The target is a GAF domain-containing protein from Planctomycetia.

Its sequence is: MIWESHFWKDDLLKQAIELRKRKTQTRWPESSFAKLERVLMLGFYSVRKLHESNKLSTSTMTQAIPLVEYPTTGKEITLLNWHHFHELYDFDEATTVDRDVLFVCHQFVHSFVFSPVFDDNDRLDGVMFASDRQRHTSLLQISIDQIIRLFDEVGNDYPSSATYKLNSKTGDYDVVTS

Our starting minibinder is: MRFISAEDLEKALEEINEKLKSFSQNSYPVTVELDDDDDDDDDDTITITINVPPEYSDDQTKVMAIIIDELAKYAR

All the structures and binding changes here are computed predictions rather than measurements.

We begin with p.Asp58Tyr, which for this binder is predicted to hinder binding severely. Asp58, in the binder's second helix, hydrogen-bonds to the target's Ser5 and forms a salt bridge with its Lys55. Tyrosine loses these links and only grazes target Glu4 and His6. The small carboxylate apparently earns its place despite the like charge on Glu4. The starting design remains our baseline.

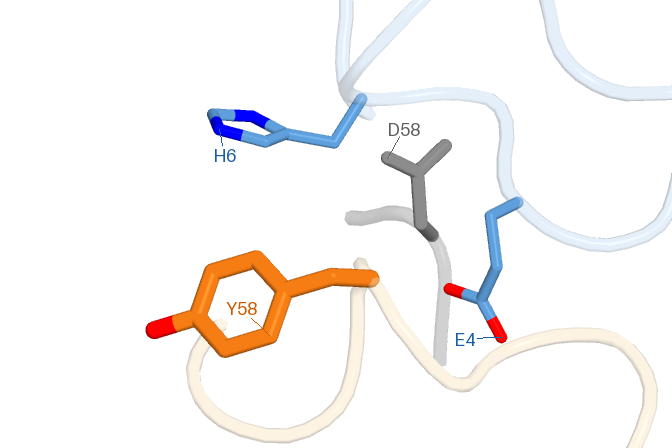
Here is p.Asp58Tyr, with the old binder laid onto the new pose, the old side chain gray, the new one orange, and target Glu4 and His6 blue. The close-ups each come from a single predicted structure, whose polar contacts are dashed; only those that persist from model to model count as bonds in the text.

If the binder takes on p.Asn51Met, p.Val52Leu, p.Ser57Leu and p.Met64Leu, its engagement with the target will likely be greatly impaired. In the baseline, binder Asn51 hydrogen-bonds to target Ser161, and binder Ser57 to the backbone of target Pro159. Hydrophobic side chains are poor substitutes for such donors, but this design cannot be placed reliably, and we cannot separate the four effects.

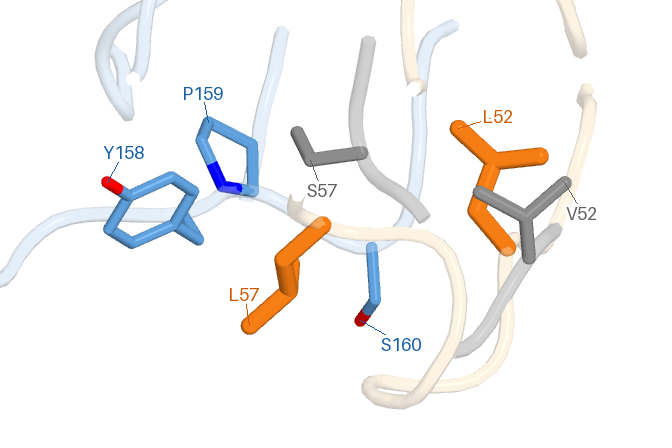
We see p.Ser57Leu and p.Val52Leu with target Tyr158, Pro159 and Ser160.

Once p.Ile48Lys is introduced, the binder is expected to hold the target far more loosely. Ile48, on the binder's second strand, pairs backbone to backbone with target Tyr164. The variant has no dependable bound structure, so we can only infer that a charge is unwelcome at this strand junction.

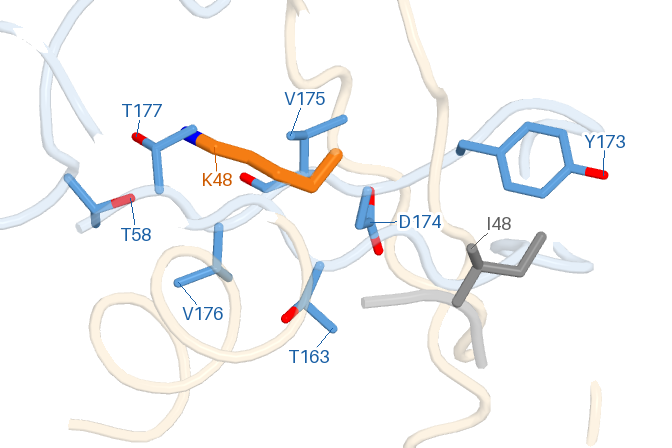
The p.Ile48Lys variant is laid onto the baseline pose, among target residues including Thr163, Tyr173 and Val175.

As far as predicted binding goes, p.Met64Ala is beneficial. From the second helix, alanine still rests against target Tyr164, as methionine does. Meanwhile, binder Gln60 gains a hydrogen bond to the backbone of target Ser160, and binder Ile68 meets target Tyr173. The smaller side chain may let the helix settle closer. This design becomes the baseline.

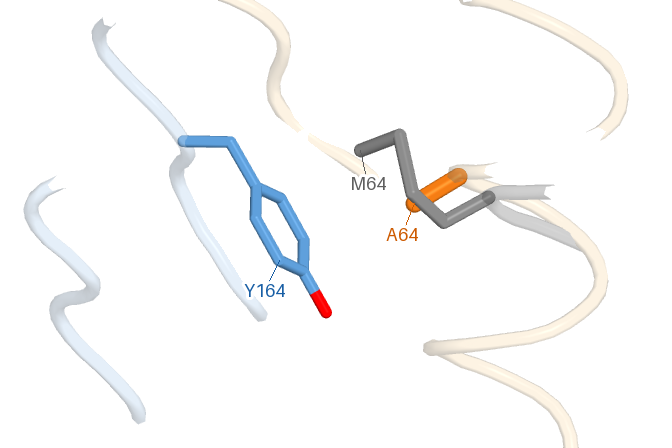
This is p.Met64Ala beside target Tyr164.

If you make p.Asp43Ser, p.Asn51Asp, p.Asp58Asn and p.Thr61Ser together, predicted binding goes down sharply. Binder Asp43 and Thr61 have only marginal contacts, whereas Asn51 bonds to target Ser161 and Asp58 pairs with target Lys55. Removing the charge at position 58 is a plausible cause, but four substitutions and an uncertain placement leave the question open.

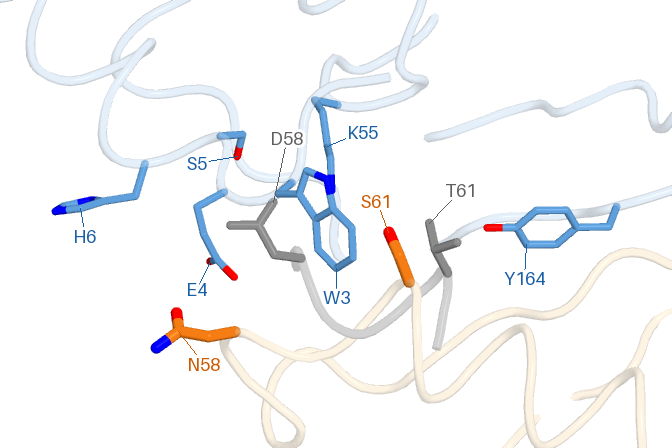
Laid onto the baseline pose, p.Asp58Asn and p.Thr61Ser appear with target residues including Glu4, Ser5, Lys55 and Tyr164.

For this binder, p.Val52Gly is predicted to hinder binding greatly. This strand position keeps its backbone bond to target Ser160, but binder Ser57 and Gln60 lose their bonds to the backbones of target Pro159 and Ser160, respectively. Valine favors an extended strand, and flexible glycine may fail to hold the neighboring helix in position.

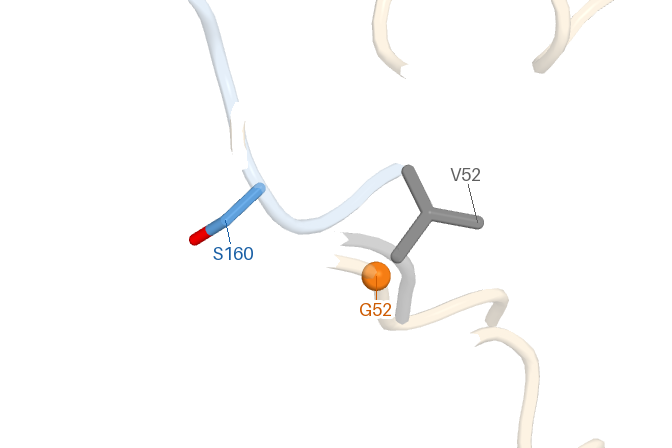
Target Ser160 is drawn next to p.Val52Gly.

If the binder takes on p.Ile50Leu, its engagement will likely be preserved. Both strand residues make a backbone bond with target Ala162 and lean against target Tyr164. Leucine also nestles against Ala162, without evident benefit. Either hydrophobic shape seems to serve, and the baseline keeps isoleucine.

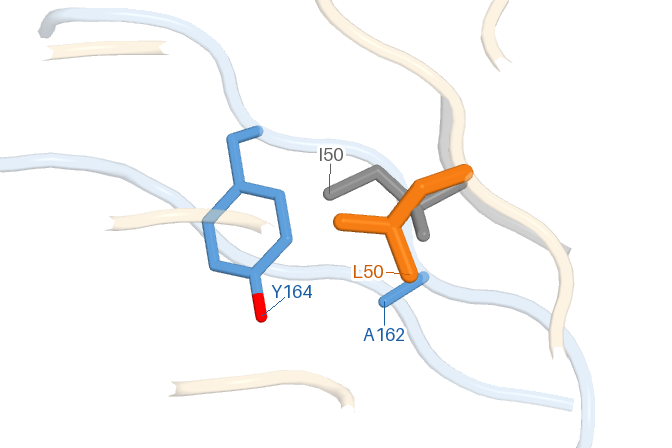
Here p.Ile50Leu appears with target Ala162 and Tyr164.

Once p.Val52Leu is introduced alone, the binder is expected to bind more loosely. The backbone bond to target Ser160 survives, but binder Gln60 loses its bond to the backbone of target Pro159. Hydrophobicity seems insufficient here: leucine is longer and branches farther from the backbone, which may disturb the fit.

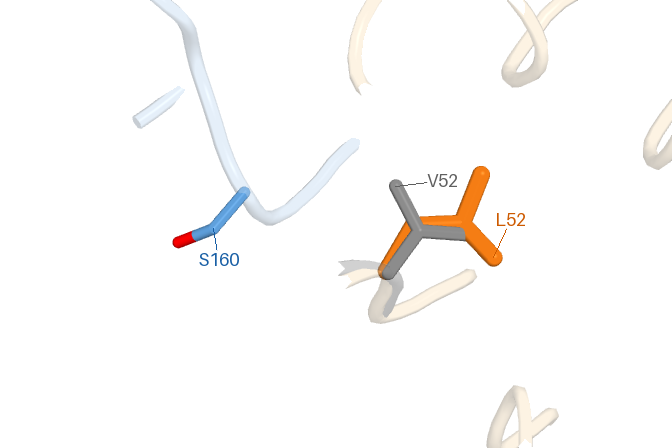
This view shows p.Val52Leu and target Ser160.

As far as modelled binding goes, p.Ile48Val is detrimental. The backbone bond to target Tyr164 is unchanged, so the contacts don't explain the loss. Taken with the lysine result, it suggests that position 48 benefits from hydrophobic bulk, down to a single carbon.

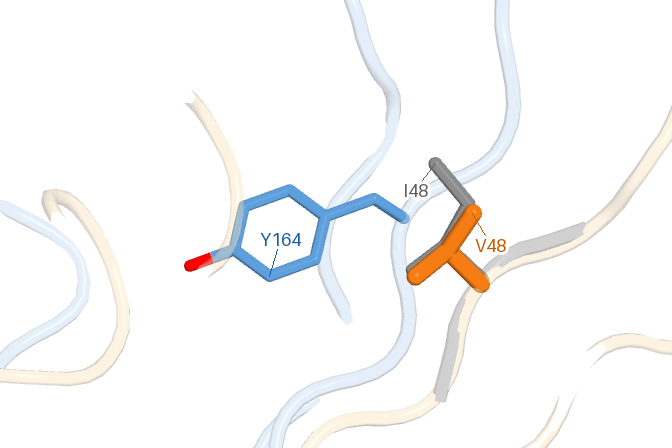
We see p.Ile48Val alongside target Tyr164.

If you make p.Glu10Asp, p.Asn51Lys, p.Pro54Ser and p.Gln60Ile, predicted binding goes up. In the second helix, position 60 trades its hydrogen bonds to the target backbone for isoleucine's packing against target Ser160, Ser161 and Tyr164. Binder Lys51 lies against target Ser161 instead of hydrogen-bonding to it, loop position 54 shifts its contact from target Ser160 to Tyr158, and position 10 makes no lasting contact either way. Nonpolar contact with the Tyr164 ring could contribute, but no substitution is isolated. All four join p.Met64Ala in the baseline.

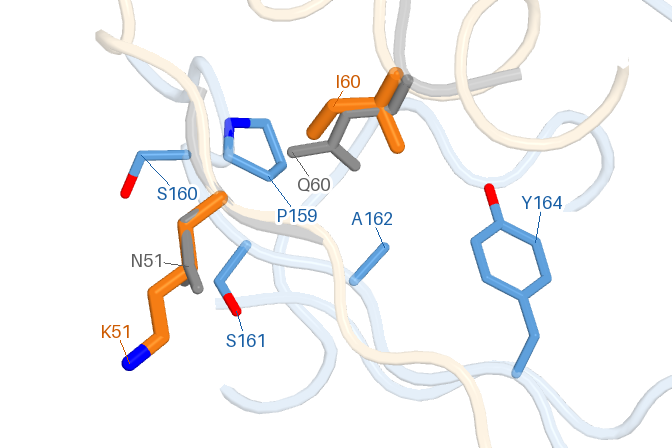
Here are p.Gln60Ile and p.Asn51Lys, with target Pro159 through Ala162 and Tyr164.

For this binder, combining p.Arg2His, p.Ile48Thr, p.Ile50Thr and p.Ile68Gln is predicted to hinder binding. The threonines keep the strand's backbone bonds, but position 50 no longer presses against target Tyr164. Binder Gln68 replaces packing against target Tyr173 with a hydrogen bond, and the salt bridge from binder Asp40 to target Lys165 disappears. Position 2 has no stable contact, so making three isoleucines polar is the likelier cost.

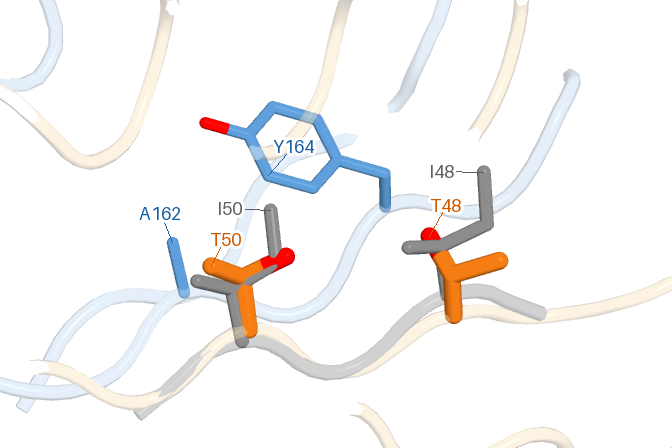
Target Ala162 and Tyr164 accompany p.Ile50Thr and p.Ile48Thr.

If the binder takes on p.Ile48Phe, p.Ile50Tyr, p.Lys51Met and p.Ser54Glu, its engagement will likely stay about the same. Both aromatic residues keep their backbone bonds and lie against target Tyr164, and binder Ile46 extends the strand pairing to target Leu166. However, positions 51 and 54 now only brush the target, binder Ile60 loses Tyr164, and the Asp40 salt bridge to the target goes. Gains and losses may cancel, and the baseline stands.

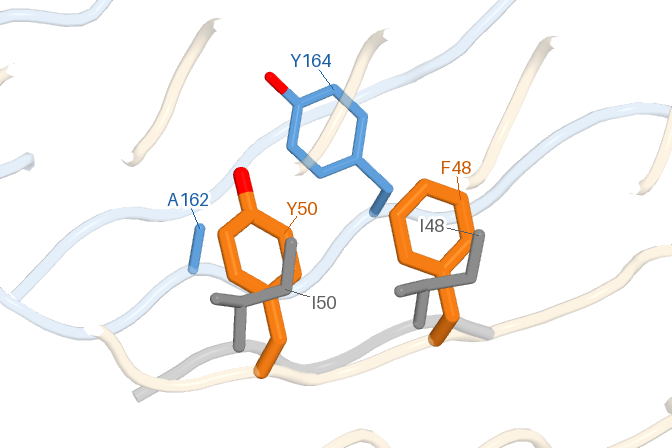
This view shows p.Ile50Tyr and p.Ile48Phe with target Ala162 and Tyr164.

Once p.Ser57Leu is introduced alone, the binder is expected to bind much more loosely. Leucine still touches target Tyr158 and Pro159 and reaches Lys55, but cannot replace serine's hydrogen bond to the Pro159 backbone. Binder Lys62 also loses its salt bridge to target Glu4, and binder Ile60 its contact with target Ser160. This helix position seems to need a small hydrogen-bond donor.

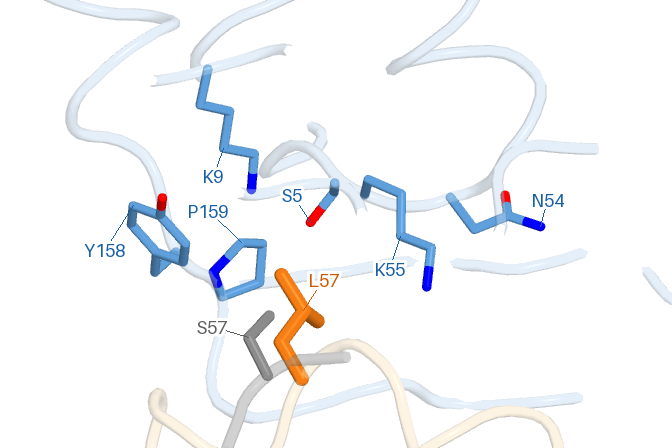
Here p.Ser57Leu sits among target residues including Lys55, Tyr158 and Pro159.

As far as computed binding goes, the combination of p.Gln25Tyr, p.Thr47Val, p.Thr49Ile and p.Ile68Lys is detrimental. On the strand, binder Val47 gains contact with target Lys165, but Ile49 lacks threonine's hydroxyl and loses the hydrogen bond to target Thr163. Binder Lys68 lies along target Tyr164 and Tyr173, while position 25 has no persistent contact. Target Lys165 switches its salt bridge from binder Asp40 to Asp35, and binder Lys51 and Ser54 lose their packing. The missing hydroxyl may matter, though we cannot single it out.

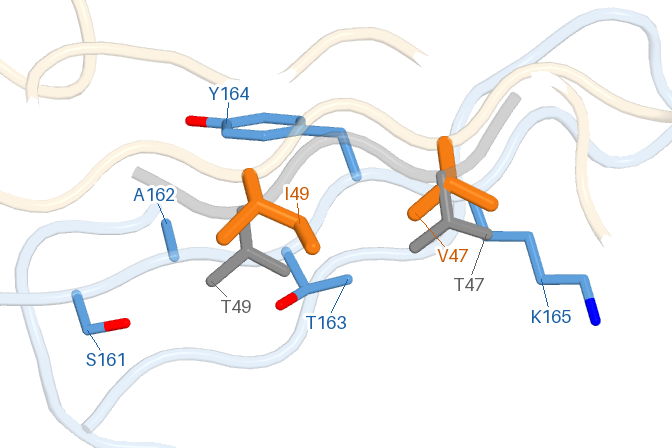
We see p.Thr47Val and p.Thr49Ile with target Ser161 through Lys165.

If you make p.Val52His, predicted binding goes down steeply. Histidine keeps the backbone bond to target Ser160 and adds packing there. Yet binder Lys51 loses contact with target Ser161, binder Ser57 with target Tyr158, and binder Asp40 with target Lys165. With glycine and leucine also faring worse, valine's compact, branched shape appears to support the surrounding interface.

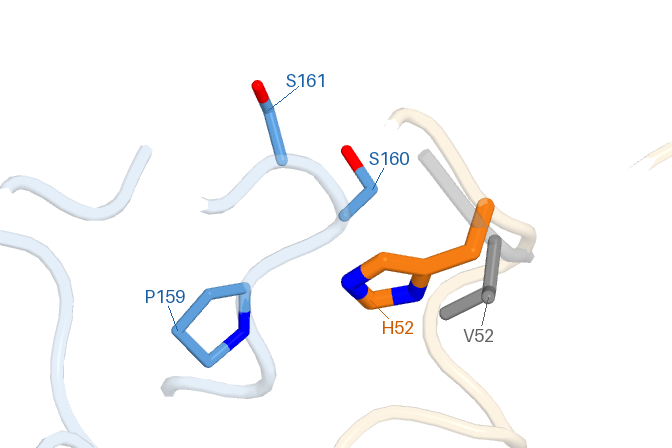
This is p.Val52His beside target Pro159, Ser160 and Ser161.

The best design overall carries p.Glu10Asp, p.Asn51Lys, p.Pro54Ser, p.Gln60Ile and p.Met64Ala. It is predicted to bind far better than the starting design, and its interface is modelled with confidence.

Its sequence is: MRFISAEDLDKALEEINEKLKSFSQNSYPVTVELDDDDDDDDDDTITITIKVPSEYSDDITKVAAIIIDELAKYAR

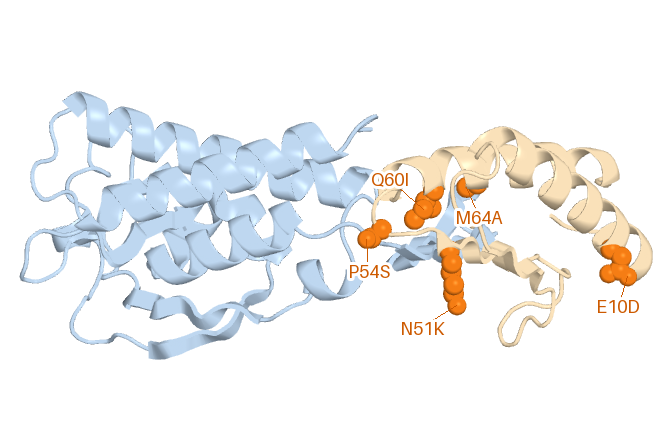
The whole final complex shows the target in pale blue and the binder in pale orange, with side chains that differ from the start as orange spheres.

So what does this target want? The predictions favor a binder strand whose positions 48, 50 and 52 pair with the backbone of target Tyr164, Ala162 and Ser160. They favor a substantial hydrophobic residue at 48, isoleucine or leucine at 50, and valine at 52, with aromatics at 48 and 50 tolerated in one combination. Binder Thr49 adds a hydroxyl for target Thr163.

On the binder's helix, they favor Ser57 for the backbone of target Pro159, Asp58 for target Ser5 and Lys55, and a small Ala64 against target Tyr164. Binder Ile60 and Ile68 add nonpolar contacts with the target's tyrosines, and binder Asp40 and Lys62 add salt bridges to target Lys165 and Glu4, though none of these four is tested alone. The predictions argue against lysine or a shorter side chain at 48, glycine or extra bulk at 52, and large replacements for the small polar residues at 57 and 58.